User: The target is a bacterial MarR/EmrR family transcriptional regulator: MTGAAFDEVIHAPNRLQICSMLAAVDSMEFSVVREALGVSDSVLSKHVKVLQEAQYASVTKVRRRAWLALTPTGRKALAGHIGELRRIVKQAEADR

The starting binder is this antibody Fv: VH: EVQLQQSGAELVRPGALVKLSCKASGFTGALDYIHWVKQRPEQGLELIGWILMLFGFPIYDPKFQDKASITADTSSNTAYLQLSSLTSEDTAVYYCARHDGLALKYWGQGTTLTVSS VL: DIKMTQSPSSMSASLGESVTITCKASRDIGKYLSWYQQKPWKSPKTLIYYADKLADGVPSRFSGSGSGQDYSLTISSLESDDTATYYCLQTKQFPLTFGSGTKLELK

Predicted complex (target, then binder):
Amino acid sequence: MTGAAFDEVIHAPNRLQICSMLAAVDSMEFSVVREALGVSDSVLSKHVKVLQEAQYASVTKVRRRAWLALTPTGRKALAGHIGELRRIVKQAEADR
Amino acid sequence: EVQLQQSGAELVRPGALVKLSCKASGFTGALDYIHWVKQRPEQGLELIGWILMLFGFPIYDPKFQDKASITADTSSNTAYLQLSSLTSEDTAVYYCARHDGLALKYWGQGTTLTVSS
Amino acid sequence: DIKMTQSPSSMSASLGESVTITCKASRDIGKYLSWYQQKPWKSPKTLIYYADKLADGVPSRFSGSGSGQDYSLTISSLESDDTATYYCLQTKQFPLTFGSGTKLELK
């Protein structure tokens, strides 16, 4: 089901970057993600909240440090979304 | 067949800048992360960082954040590792490796960098 | 940073024997550990991922085990082609860290 994999929650620029960073590890500290994105704590928190509400990400606190991870559902959704983006790019290149 | 073809050996002077390349071909996965790994002579492996090819968004090990710059060119399916302010400590073999979301699955042949005065 | 303590640093063994190489993580890494083989003058090759999953094309005489902080790579029925250095890598937490390597030589 191509096309059906496009995910508007993931496709937002900051959230796409967050998900892409988290996909290669089990978890990553909030501050590392924030610095890599170049955004404020509040901006990152807002995007993480949207991902949590979609059940794509989880937050675990250890000793006052927050750790971000993709859930299994989030990992599957990201993989599907990236596959759809590759299809769209290939289609656009073929039409030229 | 998935292949990672790296650029040729480099001999450079201290203080110089070098840009190494890693061209990916034959991949079929939805996610495509390219990792860069350093191996000094007679020593182990160190991760420098990685990039998701589609978006050109790199992540660095803090030890390399002021040394390395990782970029990608999606039109040529090529990742780059740029190393600046070279010293003898940068003499090493540099590998690229493709992460498919589960593991580092495919490795390039390596590029030897020699920094010599 | 999660430290990976790999042992032994080197070993010798005879054809047909079994050997076990270990990696101990400084924290629980939840099986997010992979094993790599590097033969002399060659690039690394993936053997095992997620602690115990065999990578495609890798002979079944390679096996991985472990959980929590303690992980092992076992190579049974050693062949001369197994002369290599073996590394573990944790992918639980950034930054990703390798073990220091175990050099295996066949007698």
């Amino acid at each position: 089901m191509t096309g059906a994999a496009f995910d508007e929650v993931i496709h937002a620029p900051n959230r796409l970057q967050i998900c892409s960073m988290l996909a290669a590890v089990d978890s990553m500290e909030f501050s590392v993600v924030r610095e890599a994105l170049g955004v404020s704590d509040s901006v990152l928190s807002k995007h993480v909240k949207v991902l949590q509400e979609a059940q794509y990400a989880s937050v675990t606190k250890v000793r006052r440090r927050a750790w971000l991870a993709l859930t299994p559902t989030g990992r599957k959704a990201l993989a599907g979304h990236i596959g759809e983006l590759r299809r769209i790019v290939k289609q656009a290149e073929a039409d030229r | 067949e998935v292949q990672l073809q790296q650029s040729g050996a480099e001999l450079v002077r201290p203080g110089a800048l070098v840009k190494l390349s890693c061209k990916a071909s034959g991949f079929t996965g939805a996610l495509d992360y390219i990792h860069w790994v350093k191996q000094r002579p007679e020593q182990g492996l160190e991760l420098i960082g990685w990039i998701l090819m589609l978006f050109g968004f790199p992540i660095y090990d803090p030890k390399f954040q002021d040394k390395a710059s990782i970029t990608a060119d999606t039109s040529s399916n090529t990742a780059y590792l740029q190393l600046s302010s070279l010293t003898s400590e940068d003499t090493a073999v540099y590998y690229c490796a493709r992460h498919d979301g589960l593991a580092l699955k495919y490795w390039g042949q390596g590029t030897t960098l020699t920094v010599s005065s | 940073d999660i430290k990976m303590t790999q042992s032994p640093s080197s070993m010798s063994a005879s054809l047909g024997e079994s050997v076990t190489i270990t990696c101990k993580a400084s924290r629980d890494i939840g099986k997010y550990l992979s094993w790599y083989q590097q033969k002399p003058w060659k690039s690394p090759k993936t053997l095992i991922y997620y602690a115990d999953k065999l990578a495609d094309g890798v002979p079944s005489r390679f096996s991985g085990s472990g959980s929590g902080q303690d992980y092992s790579l076992t190579i049974s029925s050693l062949e001369s082609d197994d002369t290599a250095t073996y590394y573990c890598l944790q992918t639980k937490q950034f930054p990703l860290t390798f073990g220091s390597g175990t050099k295996l030589e066949l007698k």

Where do they meet?

Model: The heavy chain covers two helical stretches of the target, around Ser20 and Ile82, while the light chain meets the Val25–Met28 loop and nearby Trp67. Binder residues carry H: or L:, target residues have no prefix, and numbering is sequential along each chain. Every structure and binding verdict here comes from computation, not experiment.

User: How does a candidate with H:A30P, H:L31F, L:K92Y and L:Q93S fare?

Model: It is less likely to bind, by the model, so the starting design remains the incumbent, the best so far. There, H:Ala30 hydrogen-bonds to Arg86 through its backbone, H:Leu31 touches Ile82, L:Lys92 forms a salt bridge with Asp26, and L:Gln93 meets Trp67. Tyrosine cannot supply that charge, but the candidate has no reliable placement, and no single change can be blamed.

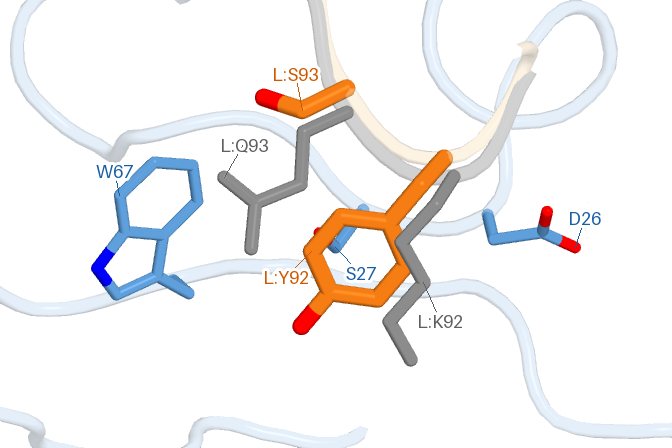
L:K92Y and L:Q93S near Asp26, Ser27 and Trp67, with old side chains gray, new ones orange and target residues blue. The close-ups each come from a single predicted structure, whose polar contacts are dashed; the description keeps to bonds found in a majority of the models.

User: What about H:Y33R, H:L52F, H:I59R and L:L96R?

Model: Predicted affinity falls, and the set is dropped. The original residues lie by Ser20, Met21, Ala23, Ala24 and Val25. That uncharged surface may suit arginines poorly, though the model cannot place this candidate with confidence.

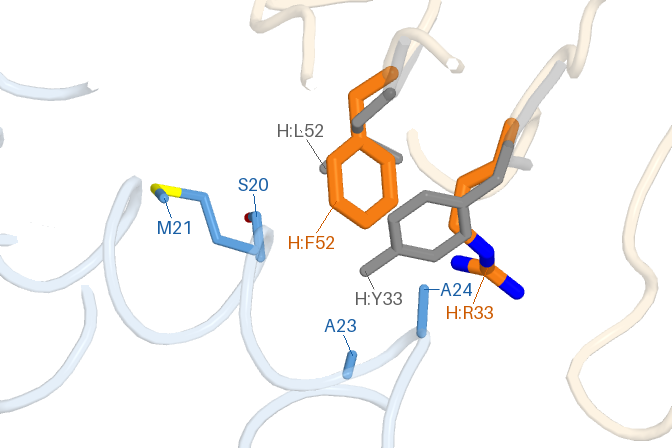
H:Y33R and H:L52F, overlaid on the earlier design's pose, near Ser20, Met21, Ala23 and Ala24.

User: And H:L102A?

Model: Computed binding is about level, so the incumbent stays. Neither side chain at this CDR-H3 position makes lasting contact with the target.

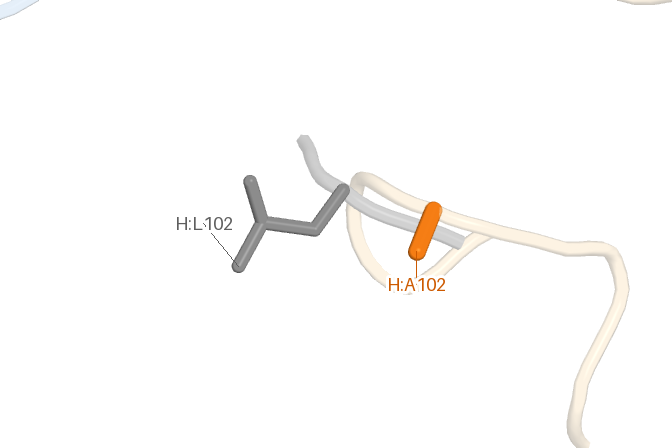
H:L102A, with no target residue close enough to draw.

User: What happens with H:L54I and H:F57D?

Model: The modelled interface deteriorates, and neither is kept. In the incumbent's CDR-H2, H:Leu54 rests against Ile82 and Leu85, and H:Phe57 against Gln17, Met21, Ala36 and Leu37. Burying a charge there could be costly, but the candidate's pose is too uncertain to tell.

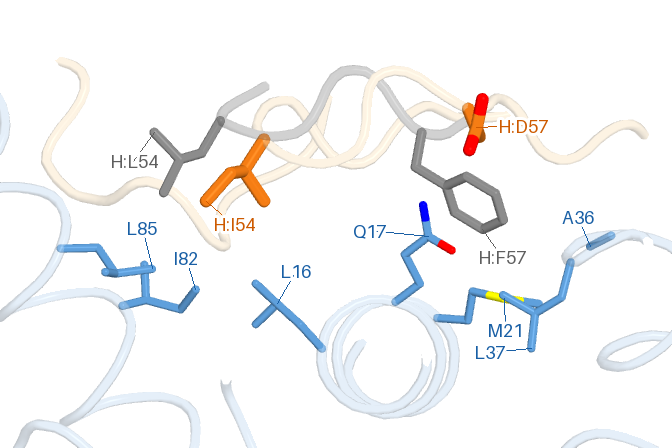
H:F57D and H:L54I, overlaid on the earlier design's pose, near Gln17, Met21, Ile82 and Leu85.

User: How about H:F27W in CDR-H1?

Model: Predicted affinity holds steady, and the incumbent stands. Tryptophan leans on Arg86 as phenylalanine does, and H:Leu31 picks up Leu78, with no evident benefit.

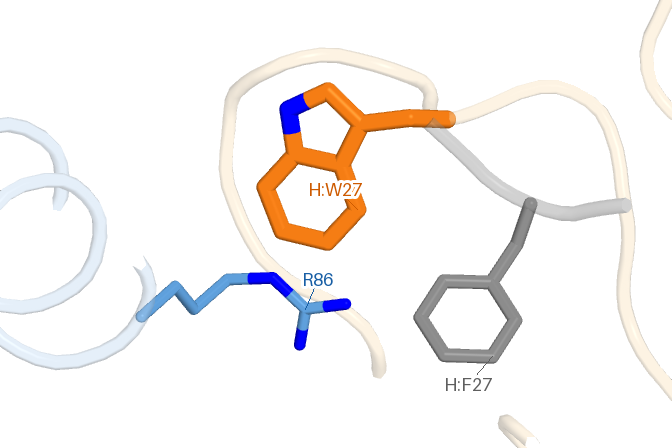
H:F27W beside Arg86.

User: What does L:T91R do?

Model: Computed binding goes up, making this the new incumbent. The CDR-L3 residue keeps its backbone hydrogen bond with Asp26. Yet the arginine sits near the like-charged Arg75, and H:Leu52 loses Ser20, so the contacts do not explain the gain.

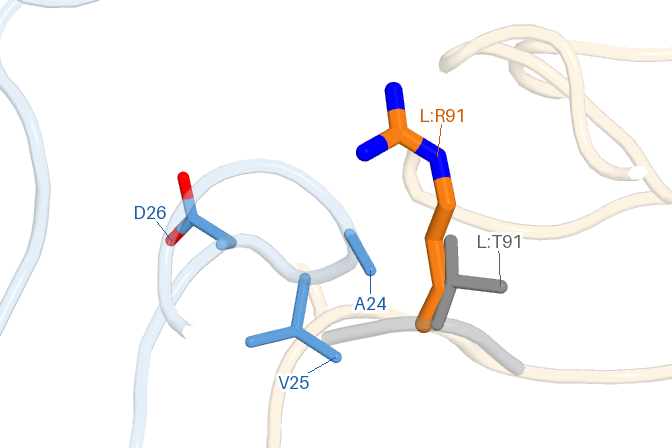
L:T91R near Ala24, Val25 and Asp26.

User: And H:I59G?

Model: It is less likely to bind, by the model, and is set aside. H:Ile59 touches Met21, whereas glycine has no side chain to offer. H:Phe57 also slips from Met21 and Ala36. New contacts with Leu16 and Arg86 apparently cannot repay the lost hydrophobic cover.

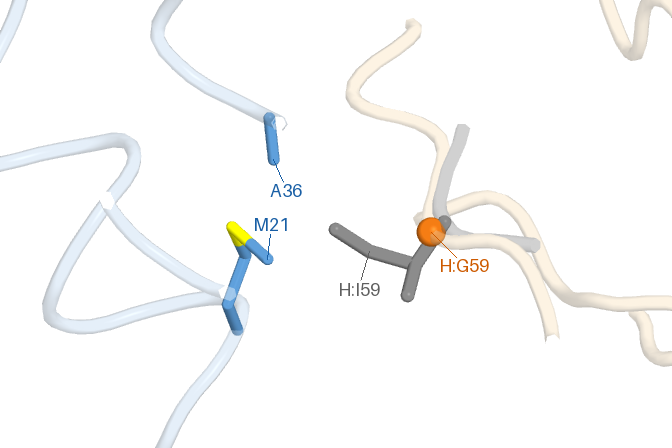
H:I59G near Met21 and Ala36.

User: What comes of H:L54F with H:F55L?

Model: The modelled interface improves, and both carry forward. H:Leu54 reaches only Ile82 in the incumbent, while phenylalanine extends along that helix to Leu85, Arg86 and Val89. H:Leu55 keeps Leu16 and Ile82 but gives up Leu85. H:Leu31 gains Ala79, H:Trp50 gains Val25, and H:Ala30 loses its bond to Arg86. The ring may be better placed at 54, though the changes are not separated.

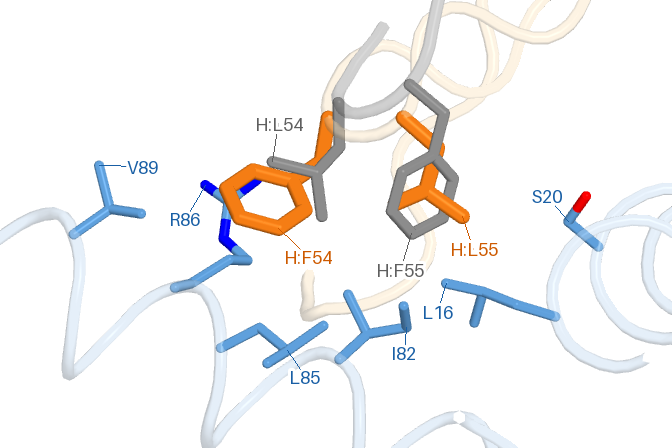
H:F55L and H:L54F among Leu16, Ile82, Leu85, Arg86 and Val89.

User: How do H:D32Y and H:M53P fare?

Model: Predicted affinity falls, so the pair is rejected. Neither original residue holds the target steadily. The tyrosine only grazes Arg86, the proline makes no lasting contact, and H:Tyr33 gains Ala23. None of this accounts for the decline.

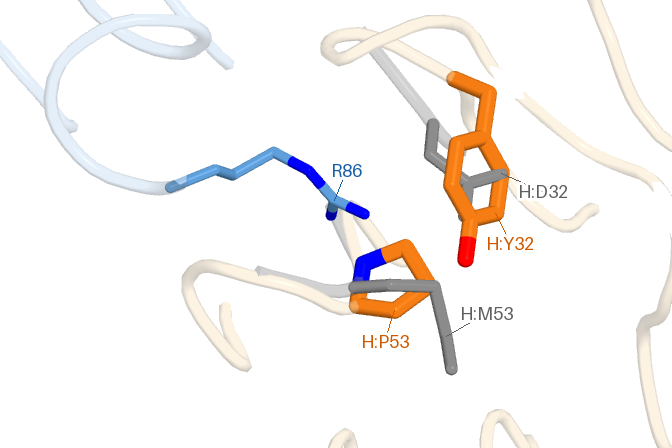
H:D32Y and H:M53P, with Arg86.

User: What about H:L52F alone?

Model: This candidate is more likely to bind, by the model, and becomes the incumbent. Leucine touches Ser20, while phenylalanine touches Ile82 too, plausibly filling space between the helices. H:Leu55 lets go of Ile82, and L:Arg27 loses a like-charge encounter with Arg63. The earlier set containing H:L52F evidently masked a useful change.

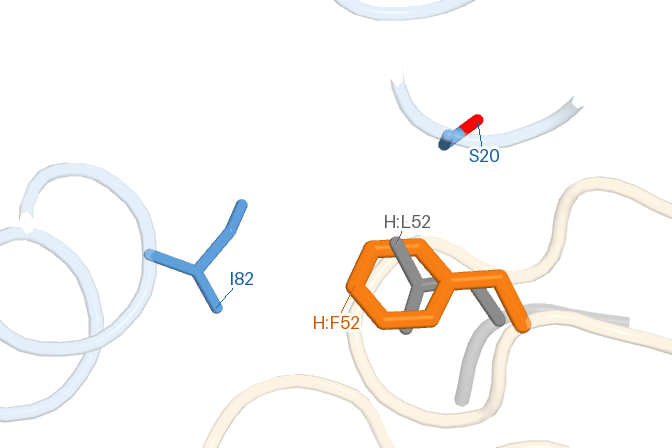
H:L52F with Ser20 and Ile82.

User: And H:D32Y by itself?

Model: Computed binding goes down sharply, and H:Asp32 stays. Neither residue has a steady target contact, so the cause is not visible at the interface. The aspartate might help shape CDR-H1.

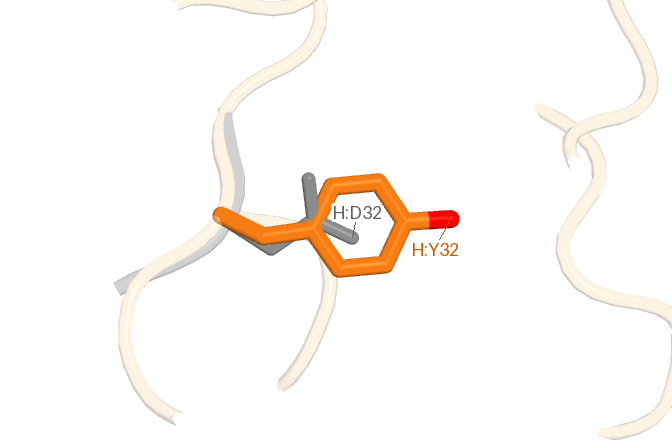
H:D32Y, with no target residue close enough to draw.

User: What do H:L31F and H:F54V give?

Model: The modelled interface deteriorates, leaving the incumbent in place. H:Phe31 keeps Leu78 and Ala79 but trades Ile82 for Ala23. H:Val54 retains Ile82 and loses Leu85 and Arg86, while L:Phe94 loses its backbone bond with Ser27. Thinner coverage of the Ile82 helix is a plausible cause, though either change could contribute.

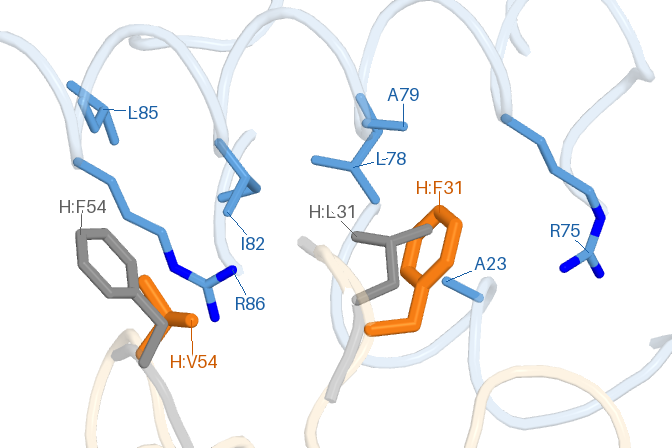
H:L31F and H:F54V near Ala23, Leu78, Ala79, Ile82, Leu85 and Arg86.

User: How about H:F57T, H:L104I and L:L96P?

Model: Predicted affinity rises, and all three join the incumbent. H:Phe57 merely touches Gln17 by now, whereas threonine also hydrogen-bonds to it. Position H:104 stays clear of the target, and L:Pro96 meets Val25 as leucine does. L:Arg91 gains a hydrogen bond to the Ala24 backbone, while H:Trp50 loses Met28. The new polar contacts may help, but the credit belongs to the group.

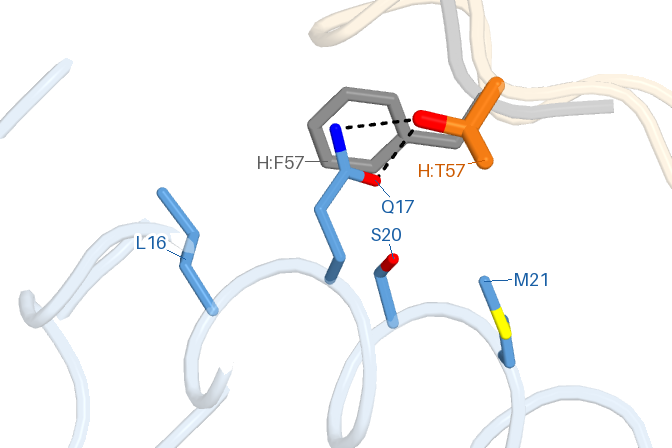
H:F57T near Leu16, Gln17, Ser20 and Met21.

User: What happens with H:M53P, H:P58T, H:L102A and H:A103V?

Model: Computed binding goes up, and the set is adopted. None of these positions steadily contacts the target, before or after. However, H:Trp50 regains Met28, H:Phe54 reaches Val89, and H:Thr57 adds a hydrogen bond to Ser20. Together the changes may adjust how the loops present their contact residues.

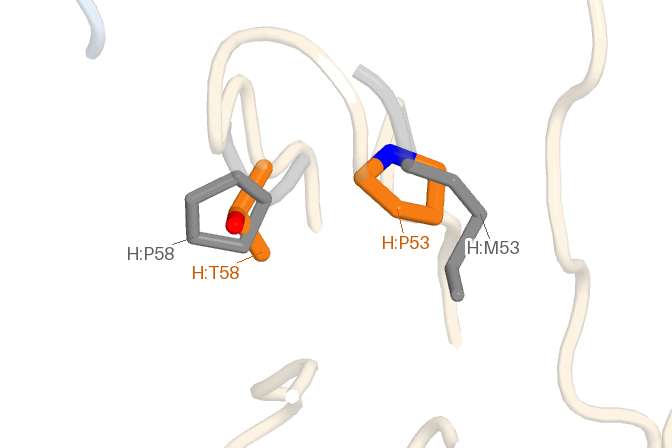
H:P58T and H:M53P, with no target residue close enough to draw.

User: And H:Y33F, H:I59V and H:H99Y?

Model: The candidate is about as likely to bind, by the model, and is not adopted. H:Phe33 loses the tyrosine's contact with Ser20, including the hydrogen bond to its backbone, but keeps Ala24 and adds Ala23. H:Val59 still meets Met21 and Met28, H:Tyr99 still meets Ala24, and H:Phe54 loses Val89. The hydroxyl at 33 seems dispensable, at least in this combination.

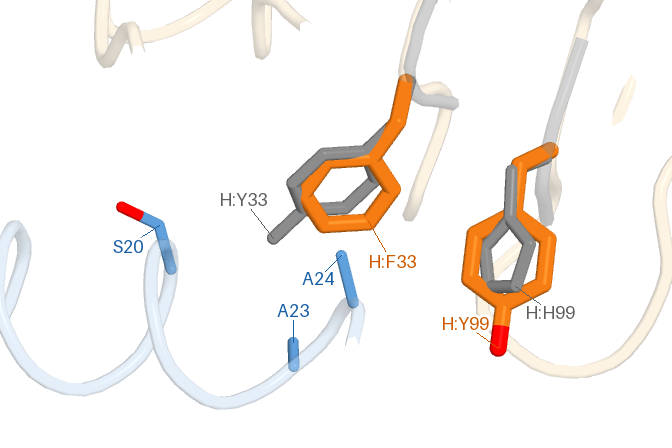
H:Y33F and H:H99Y near Ser20, Ala23 and Ala24.

User: What does L:F94L do?

Model: Predicted affinity falls, so the phenylalanine stays. It spans Val25, Met28 and Val32 and makes a backbone hydrogen bond with Ser27, while leucine keeps only Met28. H:Trp50 also loses Met28, and H:Thr57 fits less snugly against Gln17. This hydrophobic patch appears to need the broader ring.

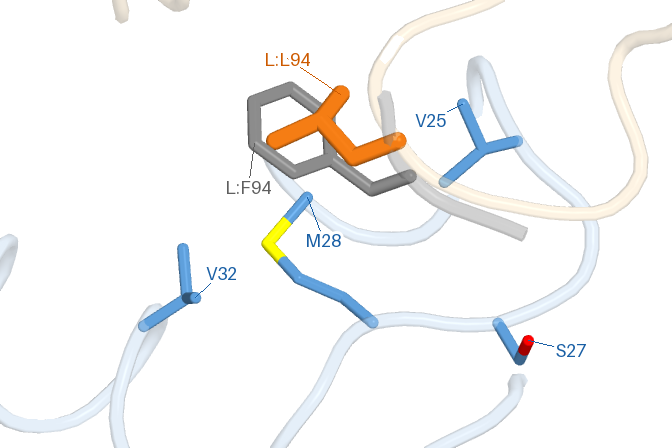
L:F94L near Val25, Ser27, Met28 and Val32.

User: How does H:Y33R fare alone?

Model: The modelled interface deteriorates badly, and the change is discarded. Tyrosine sits against Ser20 and Ala24 and bonds to the Ser20 backbone, whereas arginine only brushes them and Ala23. H:Ala30 loses Ile82 and Arg86, and H:Trp50 loses Val25, though L:Lys92 gains a backbone bond with Asp26. Since phenylalanine is tolerated in the earlier combination, the likely problem is replacing a ring with a flexible, charged chain.

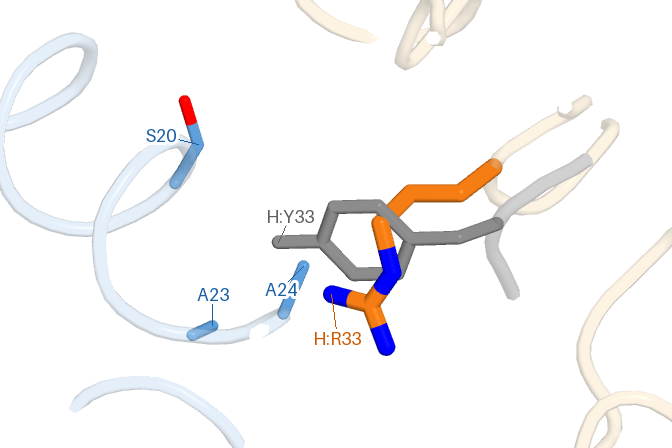
H:Y33R near Ser20, Ala23 and Ala24.

User: And H:L55I?

Model: Computed binding hardly moves, so the incumbent remains. Isoleucine keeps Leu16 and adds Ile82, but H:Thr57 loses its close fit with Gln17 and its hydrogen bond to Ser20. These shifts may cancel.

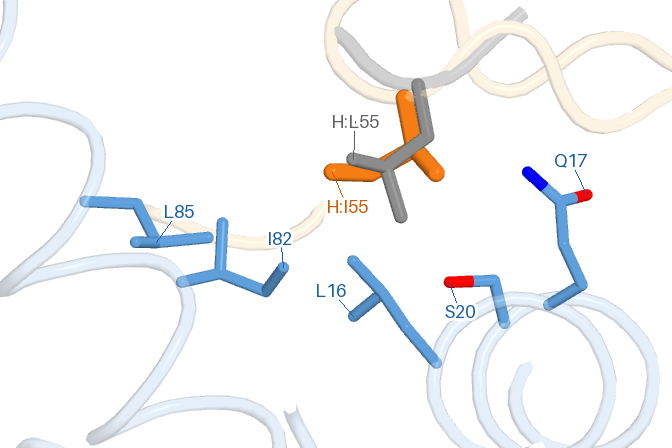
H:L55I near Leu16, Gln17, Ser20, Ile82 and Leu85.

User: Which design is best overall?

Model: The standing incumbent, which is far more likely to bind than the start, by the model, and has a confidently predicted interface. It carries H:L52F, H:M53P, H:L54F, H:F55L, H:F57T, H:P58T, H:L102A, H:A103V, H:L104I, L:T91R and L:L96P.

Its sequence is: VH: EVQLQQSGAELVRPGALVKLSCKASGFTGALDYIHWVKQRPEQGLELIGWIFPFLGTTIYDPKFQDKASITADTSSNTAYLQLSSLTSEDTAVYYCARHDGAVIKYWGQGTTLTVSS VL: DIKMTQSPSSMSASLGESVTITCKASRDIGKYLSWYQQKPWKSPKTLIYYADKLADGVPSRFSGSGSGQDYSLTISSLESDDTATYYCLQRKQFPPTFGSGTKLELK

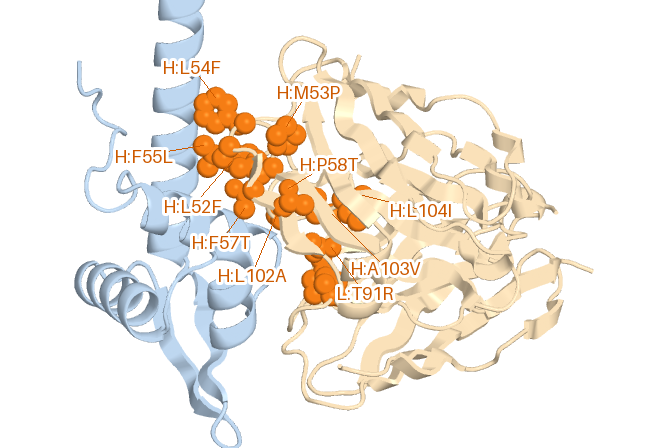
The whole final complex, with the target pale blue, the binder pale orange and side chains that differ from the start as orange spheres.

User: What does this target want from a binder?

Model: The predictions favor broad hydrophobic coverage with polar contacts alongside. On the helices, that means rings at H:33 over Ser20 and Ala24, at H:52 between Ser20 and Ile82, and at H:54 along Ile82 to Val89. Aliphatic side chains suit H:31 by Leu78, H:55 by Leu16 and H:59 by Met21. Threonine at H:57 offers hydrogen bonds to Gln17 and Ser20, although its benefit is never isolated.

At the target's loop, they favor phenylalanine at L:94, which shares Val25 and Met28 with H:Trp50, and arginine at L:91. The best design also retains L:Lys92 and L:Tyr32 against Asp26, and backbone hydrogen bonds from CDR-L3 to Asp26 and Ser27.

The model disfavors arginine at H:33, glycine at H:59, leucine at L:94 and tyrosine at H:32, even though that last position has no steady contact with the target. Aspartate at H:57 and valine at H:54 also warrant caution, but each appears only alongside another change.